# A minibinder for a DHHA1 domain-containing protein

Our target is a DHHA1 domain-containing protein from Eubacteriaceae.

Target sequence: MASLSMYGPGDVESVSNALSNDILNSGVSCELVDTINRTVGQTSICIMVFEKYYMRSSNRASLTVSVIGDNKNVCVDAIGAGGGQGAFFRFSWGAEEDFVAEVEKSLKKFGFR

Starting binder: MKTRKEIFEKIRELAKSGNVEELEKFIEENFSPEFVPIFKELLKRGLKHAFLQLAAFVLKNEQ

Modelled complex:
């Protein structure tokens, strides 16, 4: 399991759109399999679940990205889970860390820390 | 009187123990009614991390 939390400027809609575009265009078979968008008071919430499949290892990783914020600050949490099951004890080779690292790279482009 | 830290720690405790009914009651007692539905939705979907993240955010910024 791998995780990160980063904070930055902007708004939830813009950050979540930019982040999902970067994740889906990372050049790996990756799908957005679920999303939740809610606004309550001044708080906006976007939760996105991605899956990608590693054909060579027959492994998959999931990534849950939670973008929560208001009109000034955005908090992004990402949790990656690799869960390959195989004769050689699931061969994730850090698939979930790679997934989370892509989120970090994208967020650093957007000025997050 | 309860602090934000005490409220959050209780939420984490209830979430870990799986006391969903008690957790939902605690949410209802400690957050504005407009937030209750999204907390319940996250719990129903099994999105525990997002649930805790939202709780921390709301306690810091919306109360």

Every complex here is a computed model, and every binding outcome is a prediction drawn from those models, not a measurement.

## Helices 3 and 4 against the target's strands

We begin with two changes to the binder, R45→Q in helix 3 and A50→Y in helix 4. Predicted affinity falls sharply. In the starting design, our baseline, R45 rests on target I36, close to the like charge of target R38, and A50 sits against target I47. The variant cannot be placed reliably. Tyrosine may be too bulky for alanine's spot, but we cannot separate that from losing the arginine.

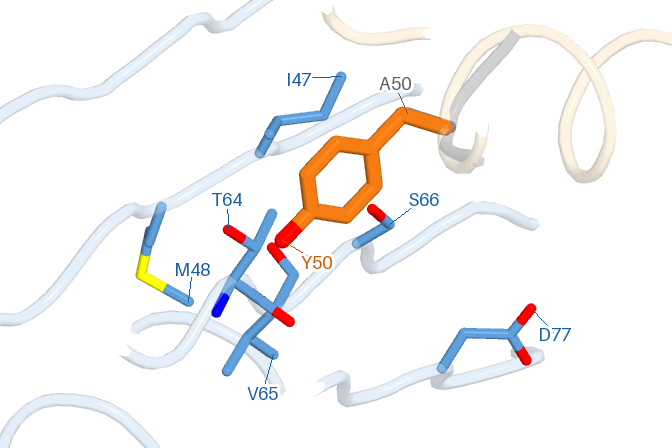
A50→Y laid onto the earlier pose near target I47, T64 and S66, with the old side chain gray, the new one orange and target residues blue. Here and below, any dashes link polar atoms that lie close in one sampled model; some don't hold up in repeat predictions, and the text doesn't count them.

Now take A50→S with F57→Y, both in helix 4. Predicted binding is improved. Serine keeps the contact with target I47 and adds a hydrogen bond to target S66, a polar interaction for very little extra volume. Tyrosine keeps the ring against target T43, I68 and G69, though it loses D70. Binder E62 also gains a hydrogen bond to the backbone of target Q42. Either change could be responsible, and both enter the baseline.

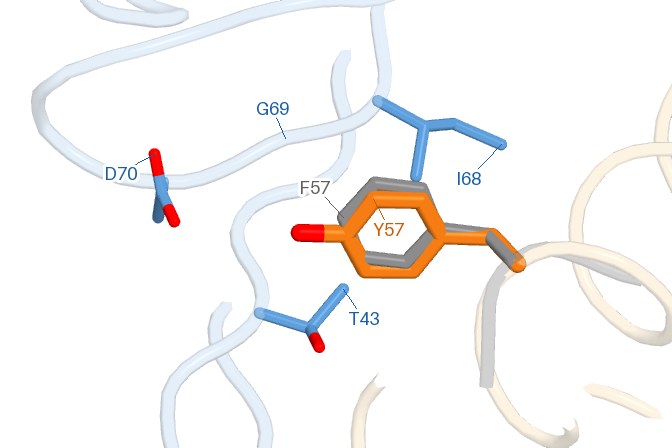
F57→Y beside target T43, I68, G69 and D70.

L43→I, in helix 3, is predicted to be neutral. Neither side chain makes lasting contact with the target, so exchanging these similar hydrophobic residues plausibly leaves the interface alone. We keep leucine.

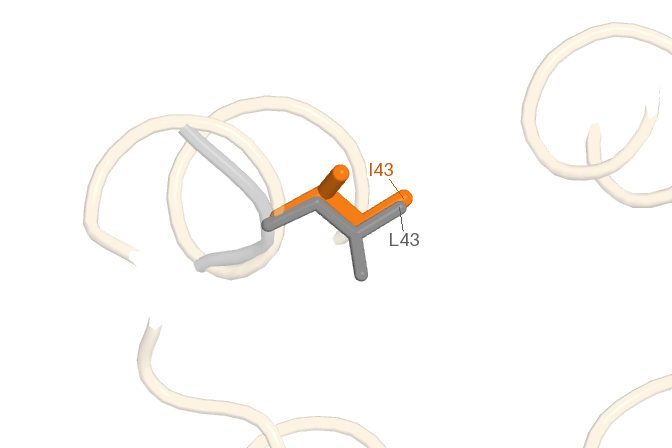
L43→I, with no target residue near enough to draw.

Pairing R45→W with L54→I, in helix 4, is expected to reduce affinity greatly. Baseline R45 forms a salt bridge with target D34 and touches I36. Tryptophan only leans on D34, with no charge to offer it. Isoleucine retains leucine's contacts with target I45 and I68 and adds I47, but binder H49 loses its hydrogen bond to target D77, and binder Q53 leaves target I68. The missing salt bridge is a plausible cost, though the branched isoleucine may also disturb helix 4.

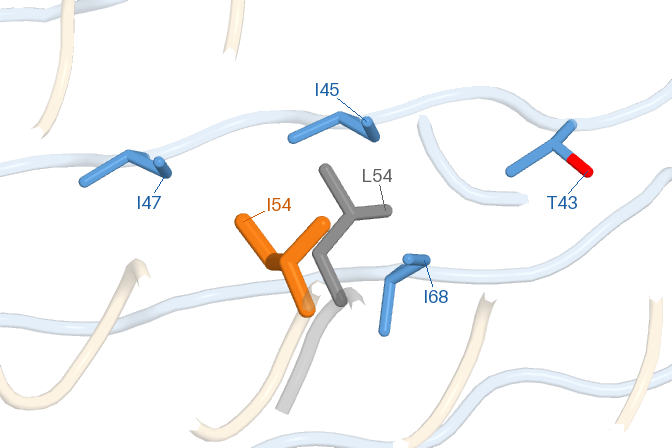
L54→I among target T43, I45, I47 and I68.

## Helix 3 and the loop that follows

Next come I38→T in helix 3 and L47→Q in the loop. Predicted affinity falls. Binder I38 grazes target I36, R38 and I45, whereas threonine settles on R38 alone. Glutamine, like the leucine before it, only brushes the patch around target I36, I47 and T64. Binder Q53 gains a hydrogen bond to target S66, while binder E62 loses its bonds to the backbone of target Q42 and T43. Both new residues bring polar groups near hydrophobic surface, which may explain the decline.

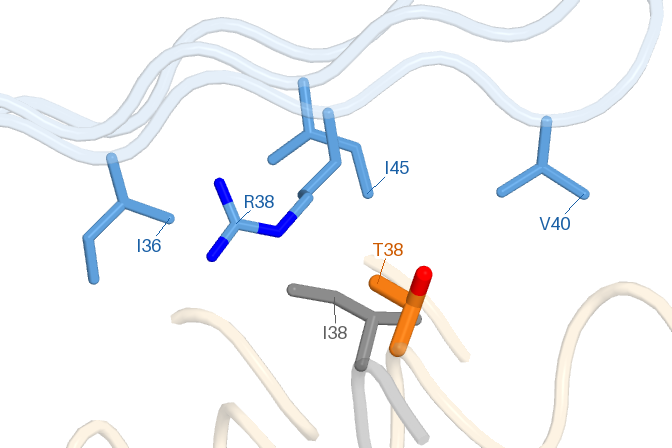
I38→T near target I36, R38, V40 and I45.

With F35→S and R45→A, both in helix 3, predicted binding is drastically reduced. The modeling yields no dependable complex. The binder gives up a ring covering target V40 and T43, along with the arginine that reaches target D34 and I36. Such short replacements probably span neither gap, although we cannot say which loss matters more.

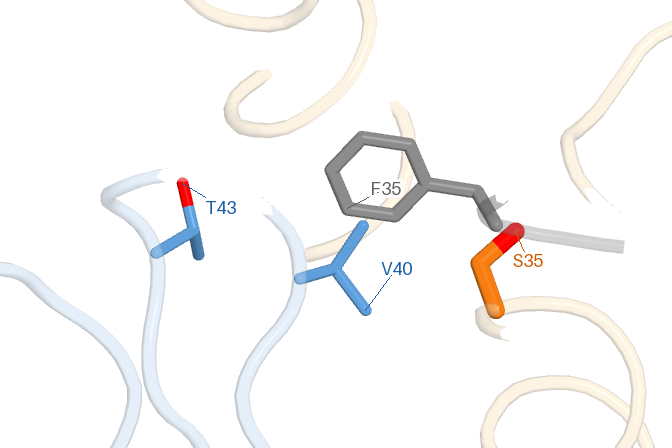
F35→S beside target V40 and T43.

The combination of F35→I and Y57→F is predicted to be deleterious. Isoleucine holds target V40 but not T43. Phenylalanine stays against target I68 and G69, reaches D70 and N73, and hydrogen-bonds to T43 through the backbone. The whole binder shifts, gaining contacts with target I45 but breaking the salt bridge from binder E41 to target R38, and pulling binder E34 off target V40. The new contacts apparently do not repay the losses.

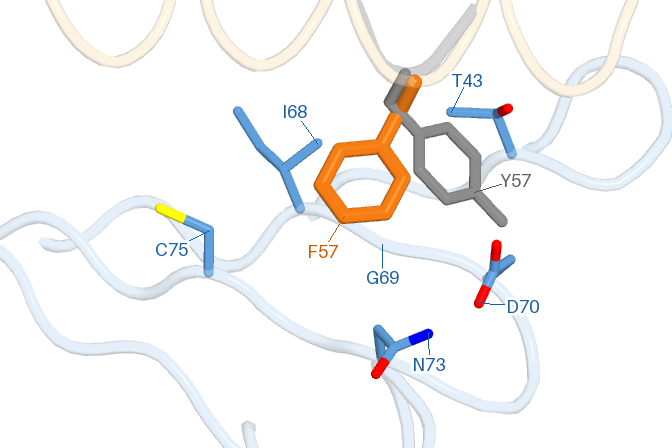
Y57→F, with the old binder laid onto the new pose, near target T43, I68, G69, D70 and N73.

On its own, L47→E lowers predicted affinity. The loop leucine lightly touches target I36, I47 and T64, while glutamate skims V49 and T64. A carboxylate gains little beside this largely hydrophobic patch and may be partly deprived of water. Even a glancing contact seems to have chemical preferences.

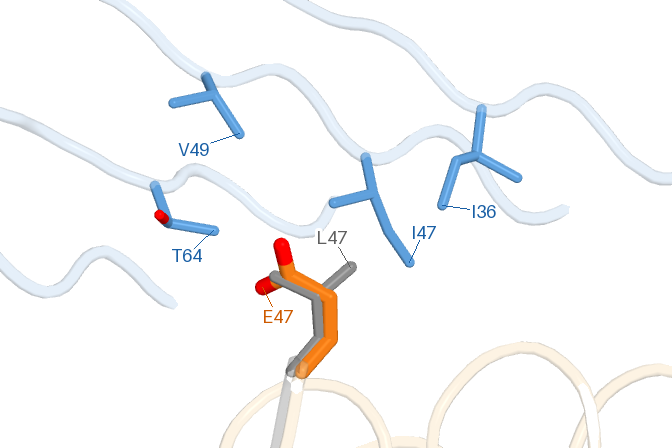
L47→E near target I36, I47, V49 and T64.

## Helix 4 and its neighbors in helix 3

We turn to A56→K in helix 4, which is expected to enhance affinity. Neither residue has a persistent target contact. Elsewhere, binder Y57 gains target C75, while binder H49 and Q53 lose hydrogen bonds to target D77 and the S66 backbone, respectively. These contacts do not explain the gain. Lysine might help through longer-range attraction to the target's acidic residues, but that is conjecture. K56 joins the baseline.

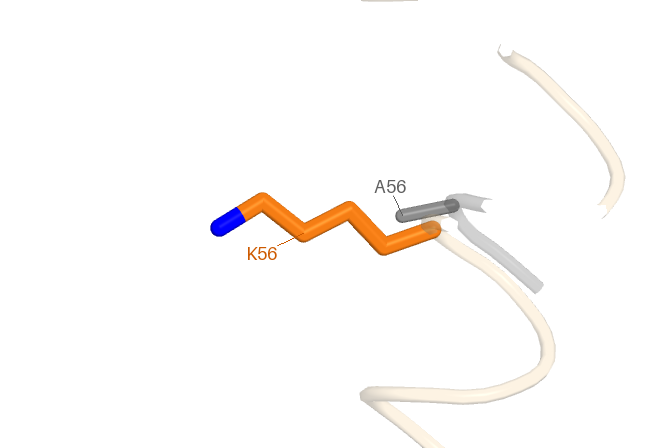
A56→K, with no target residue within drawing range.

For I38→V together with Q53→S, in helix 4, predicted binding is unchanged. The smaller valine keeps target R38 but no longer reaches I45. Glutamine lies against target D77, and serine adds a hydrogen bond to it, while binder H49 regains contact with D77. The effects may cancel, or both may be small. Neither change is kept.

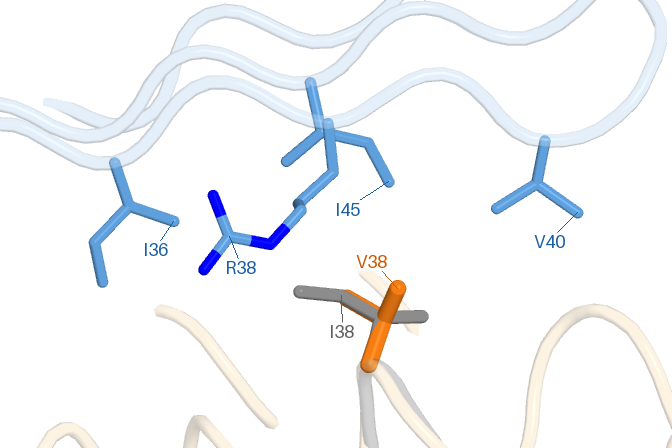
I38→V near target I36, R38, V40 and I45.

R45→K with Y57→W leaves predicted affinity about where it was. Lysine preserves the salt bridge to target D34 and the contact with I36, without arginine's close approach to target R38. Tryptophan covers target T43, I68, G69 and C75, as tyrosine does, and hydrogen-bonds to T43. Each change conserves its position's chemistry, a positive charge and an aromatic ring, which likely explains the tolerance. The baseline stays.

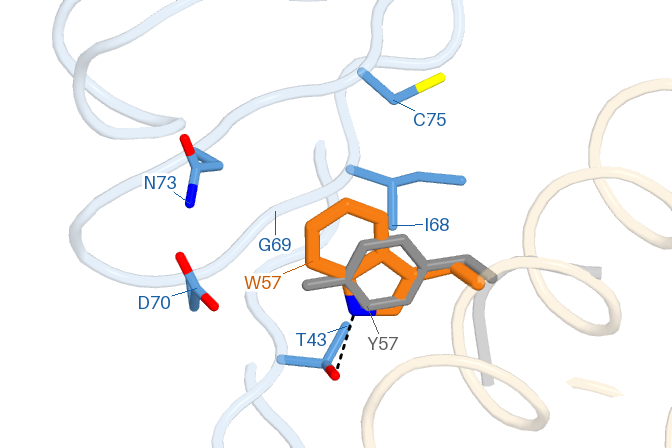
Y57→W against target T43, I68, G69 and C75.

## Around positions 42, 53 and 57

Consider the single change L42→Q in helix 3. Predicted affinity drops steeply. Binder L42 lies against target I47, and with glutamine no trustworthy binding arrangement emerges. Here we can assign the effect to one position. A polar amide is probably a poor partner for isoleucine, and it might also unsettle the binder's own fold.

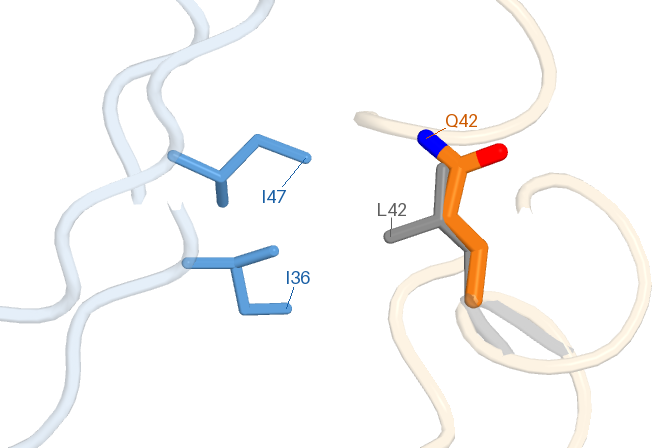
L42→Q laid onto the earlier pose, near target I36 and I47.

Q53→Y with Y57→K is predicted to be strongly deleterious. The new tyrosine leaves target D77 for I68, G69 and C75, the surface that binder Y57 covered, and lysine makes only faint contact with target T43. The binder moves, picking up contacts with target I36 and I47 but losing those of binder E34 with target V40 and binder F35 with target T43. The salt bridge to target R38 breaks too. A ring one helical turn earlier apparently cannot stand in for the ring at 57.

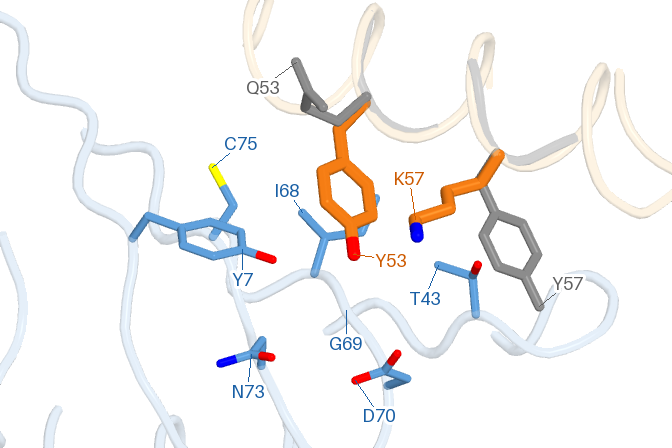
Q53→Y and Y57→K, with the old binder laid onto the new pose, near target T43, I68, G69 and C75.

Combining Q53→S with E62→R, in the binder's tail, is expected to have no appreciable effect on affinity. Serine again hydrogen-bonds to target D77. Arginine gives up glutamate's hydrogen bond to target T43 and finds no regular partner, and binder Y57 loses target C75. The tail's bond thus looks dispensable, at least in this pairing. We retain the baseline.

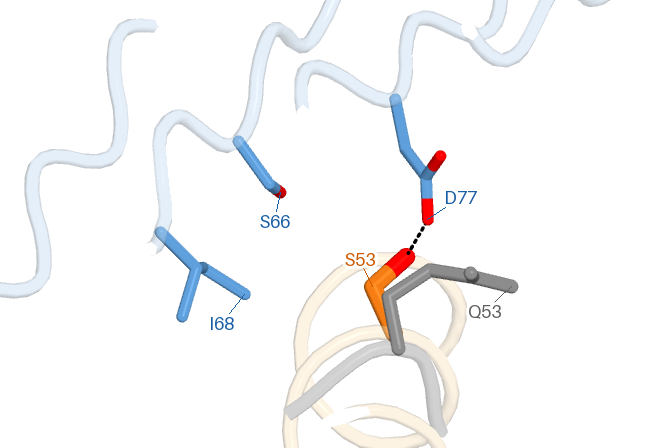
Q53→S near target S66, I68 and D77.

When we make E41→Q, in helix 3, and Y57→I, predicted binding is severely reduced. The model cannot settle on a position for the binder. Glutamine lacks the charge for the salt bridge with target R38, and isoleucine lacks the broad face that tyrosine spreads over target T43, I68, G69 and C75. Either loss could be decisive.

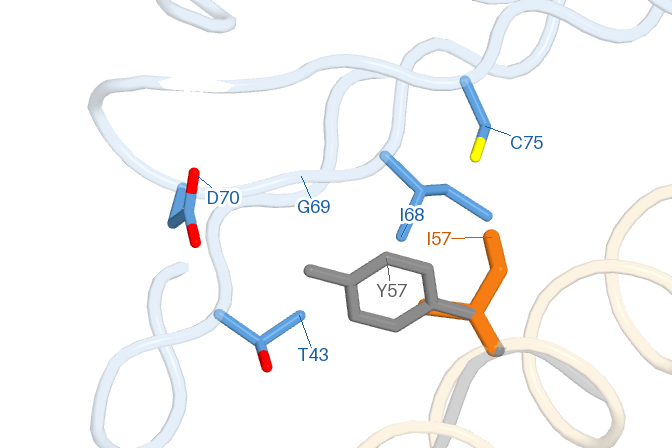
Y57→I laid onto the earlier pose, near target T43, I68, G69 and C75.

Now we pair M1→S, at the N terminus, with L42→I. Predicted affinity rises. Position 1 stays clear of the target, and isoleucine maintains the hydrophobic contact with target I47. Binder E41 gains target I36, binder L47 gains target V49, and binder R45 no longer crowds the positive charge of target R38. A subtle reseating of helix 3 by isoleucine is plausible, though M1→S may contribute. Both changes go into the baseline.

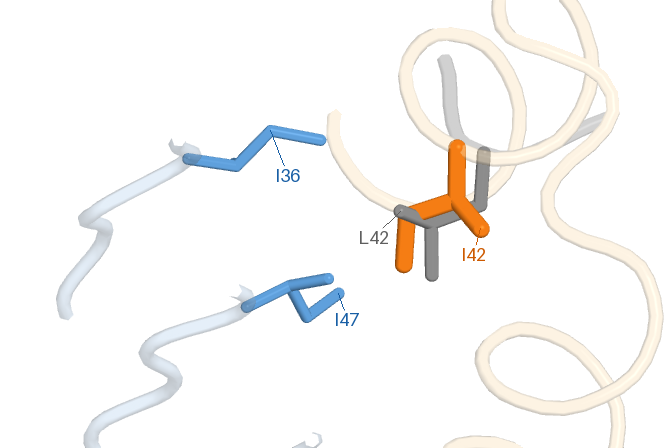
L42→I beside target I36 and I47.

Tested alone, Q53→S is predicted to be neutral. Serine keeps glutamine's contact with target D77 and adds a hydrogen bond. Perhaps that bond merely replaces one the aspartate would make with water. Glutamine remains.

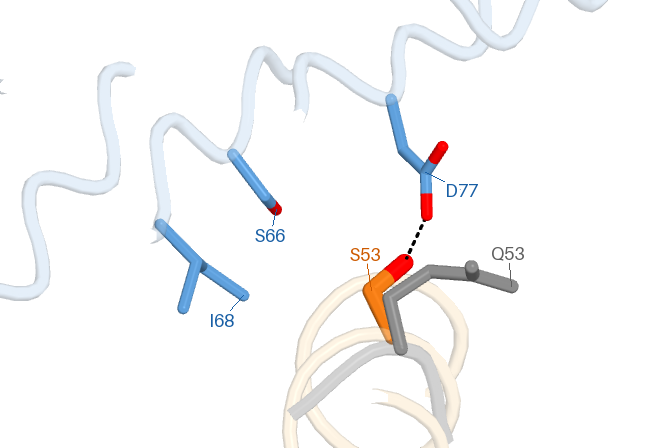
Q53→S alongside target S66, I68 and D77.

## The whole interface

The best design carries M1→S, L42→I, A50→S, A56→K and F57→Y. Its predicted binding is far better than the starting design's, and its interface is modeled with confidence.

Final binder: SKTRKEIFEKIRELAKSGNVEELEKFIEENFSPEFVPIFKEILKRGLKHSFLQLAKYVLKNEQ

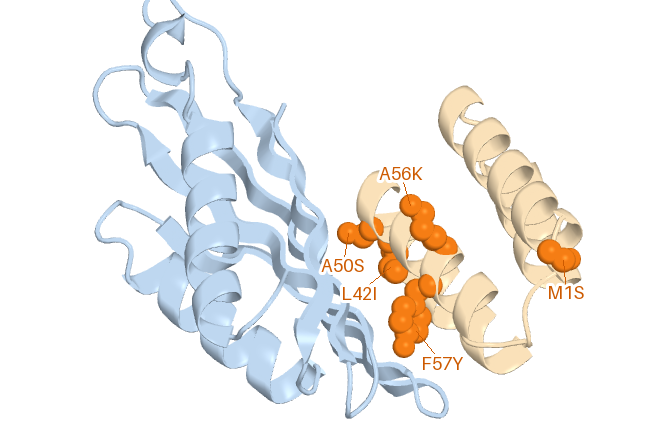
The final complex, with the target pale blue, the binder pale orange and the side chains that differ from the start as orange spheres.

What does this target want? The predictions favor two helices that cover the hydrophobic side chains of its strands. The clearest evidence concerns binder position 42, where leucine or isoleucine meets target I47, and binder position 47, where leucine is preferred to glutamate. Binder L54 covers target I45 and I68, and binder F35 covers target V40 and T43, though both were changed only in pairs. Position 57 appears to need an aromatic ring over target T43, I68 and G69, with tyrosine and tryptophan both accommodated.

Around this core, the models favor complementary charges: glutamate at binder 41 for target R38, and arginine or lysine at binder 45 for target D34. Position 50 seems to suit a small residue, with serine able to reach target S66. Lysine at binder 56 is predicted to help without steady contact, while position 53 accepts either glutamine or serine.

The predictions argue against glutamine at binder 42 and a negative charge at 47. More tentatively, since the changes came in pairs, they discourage bulk at 50, removing the rings at 35 and 57, and neutralizing 41 or 45.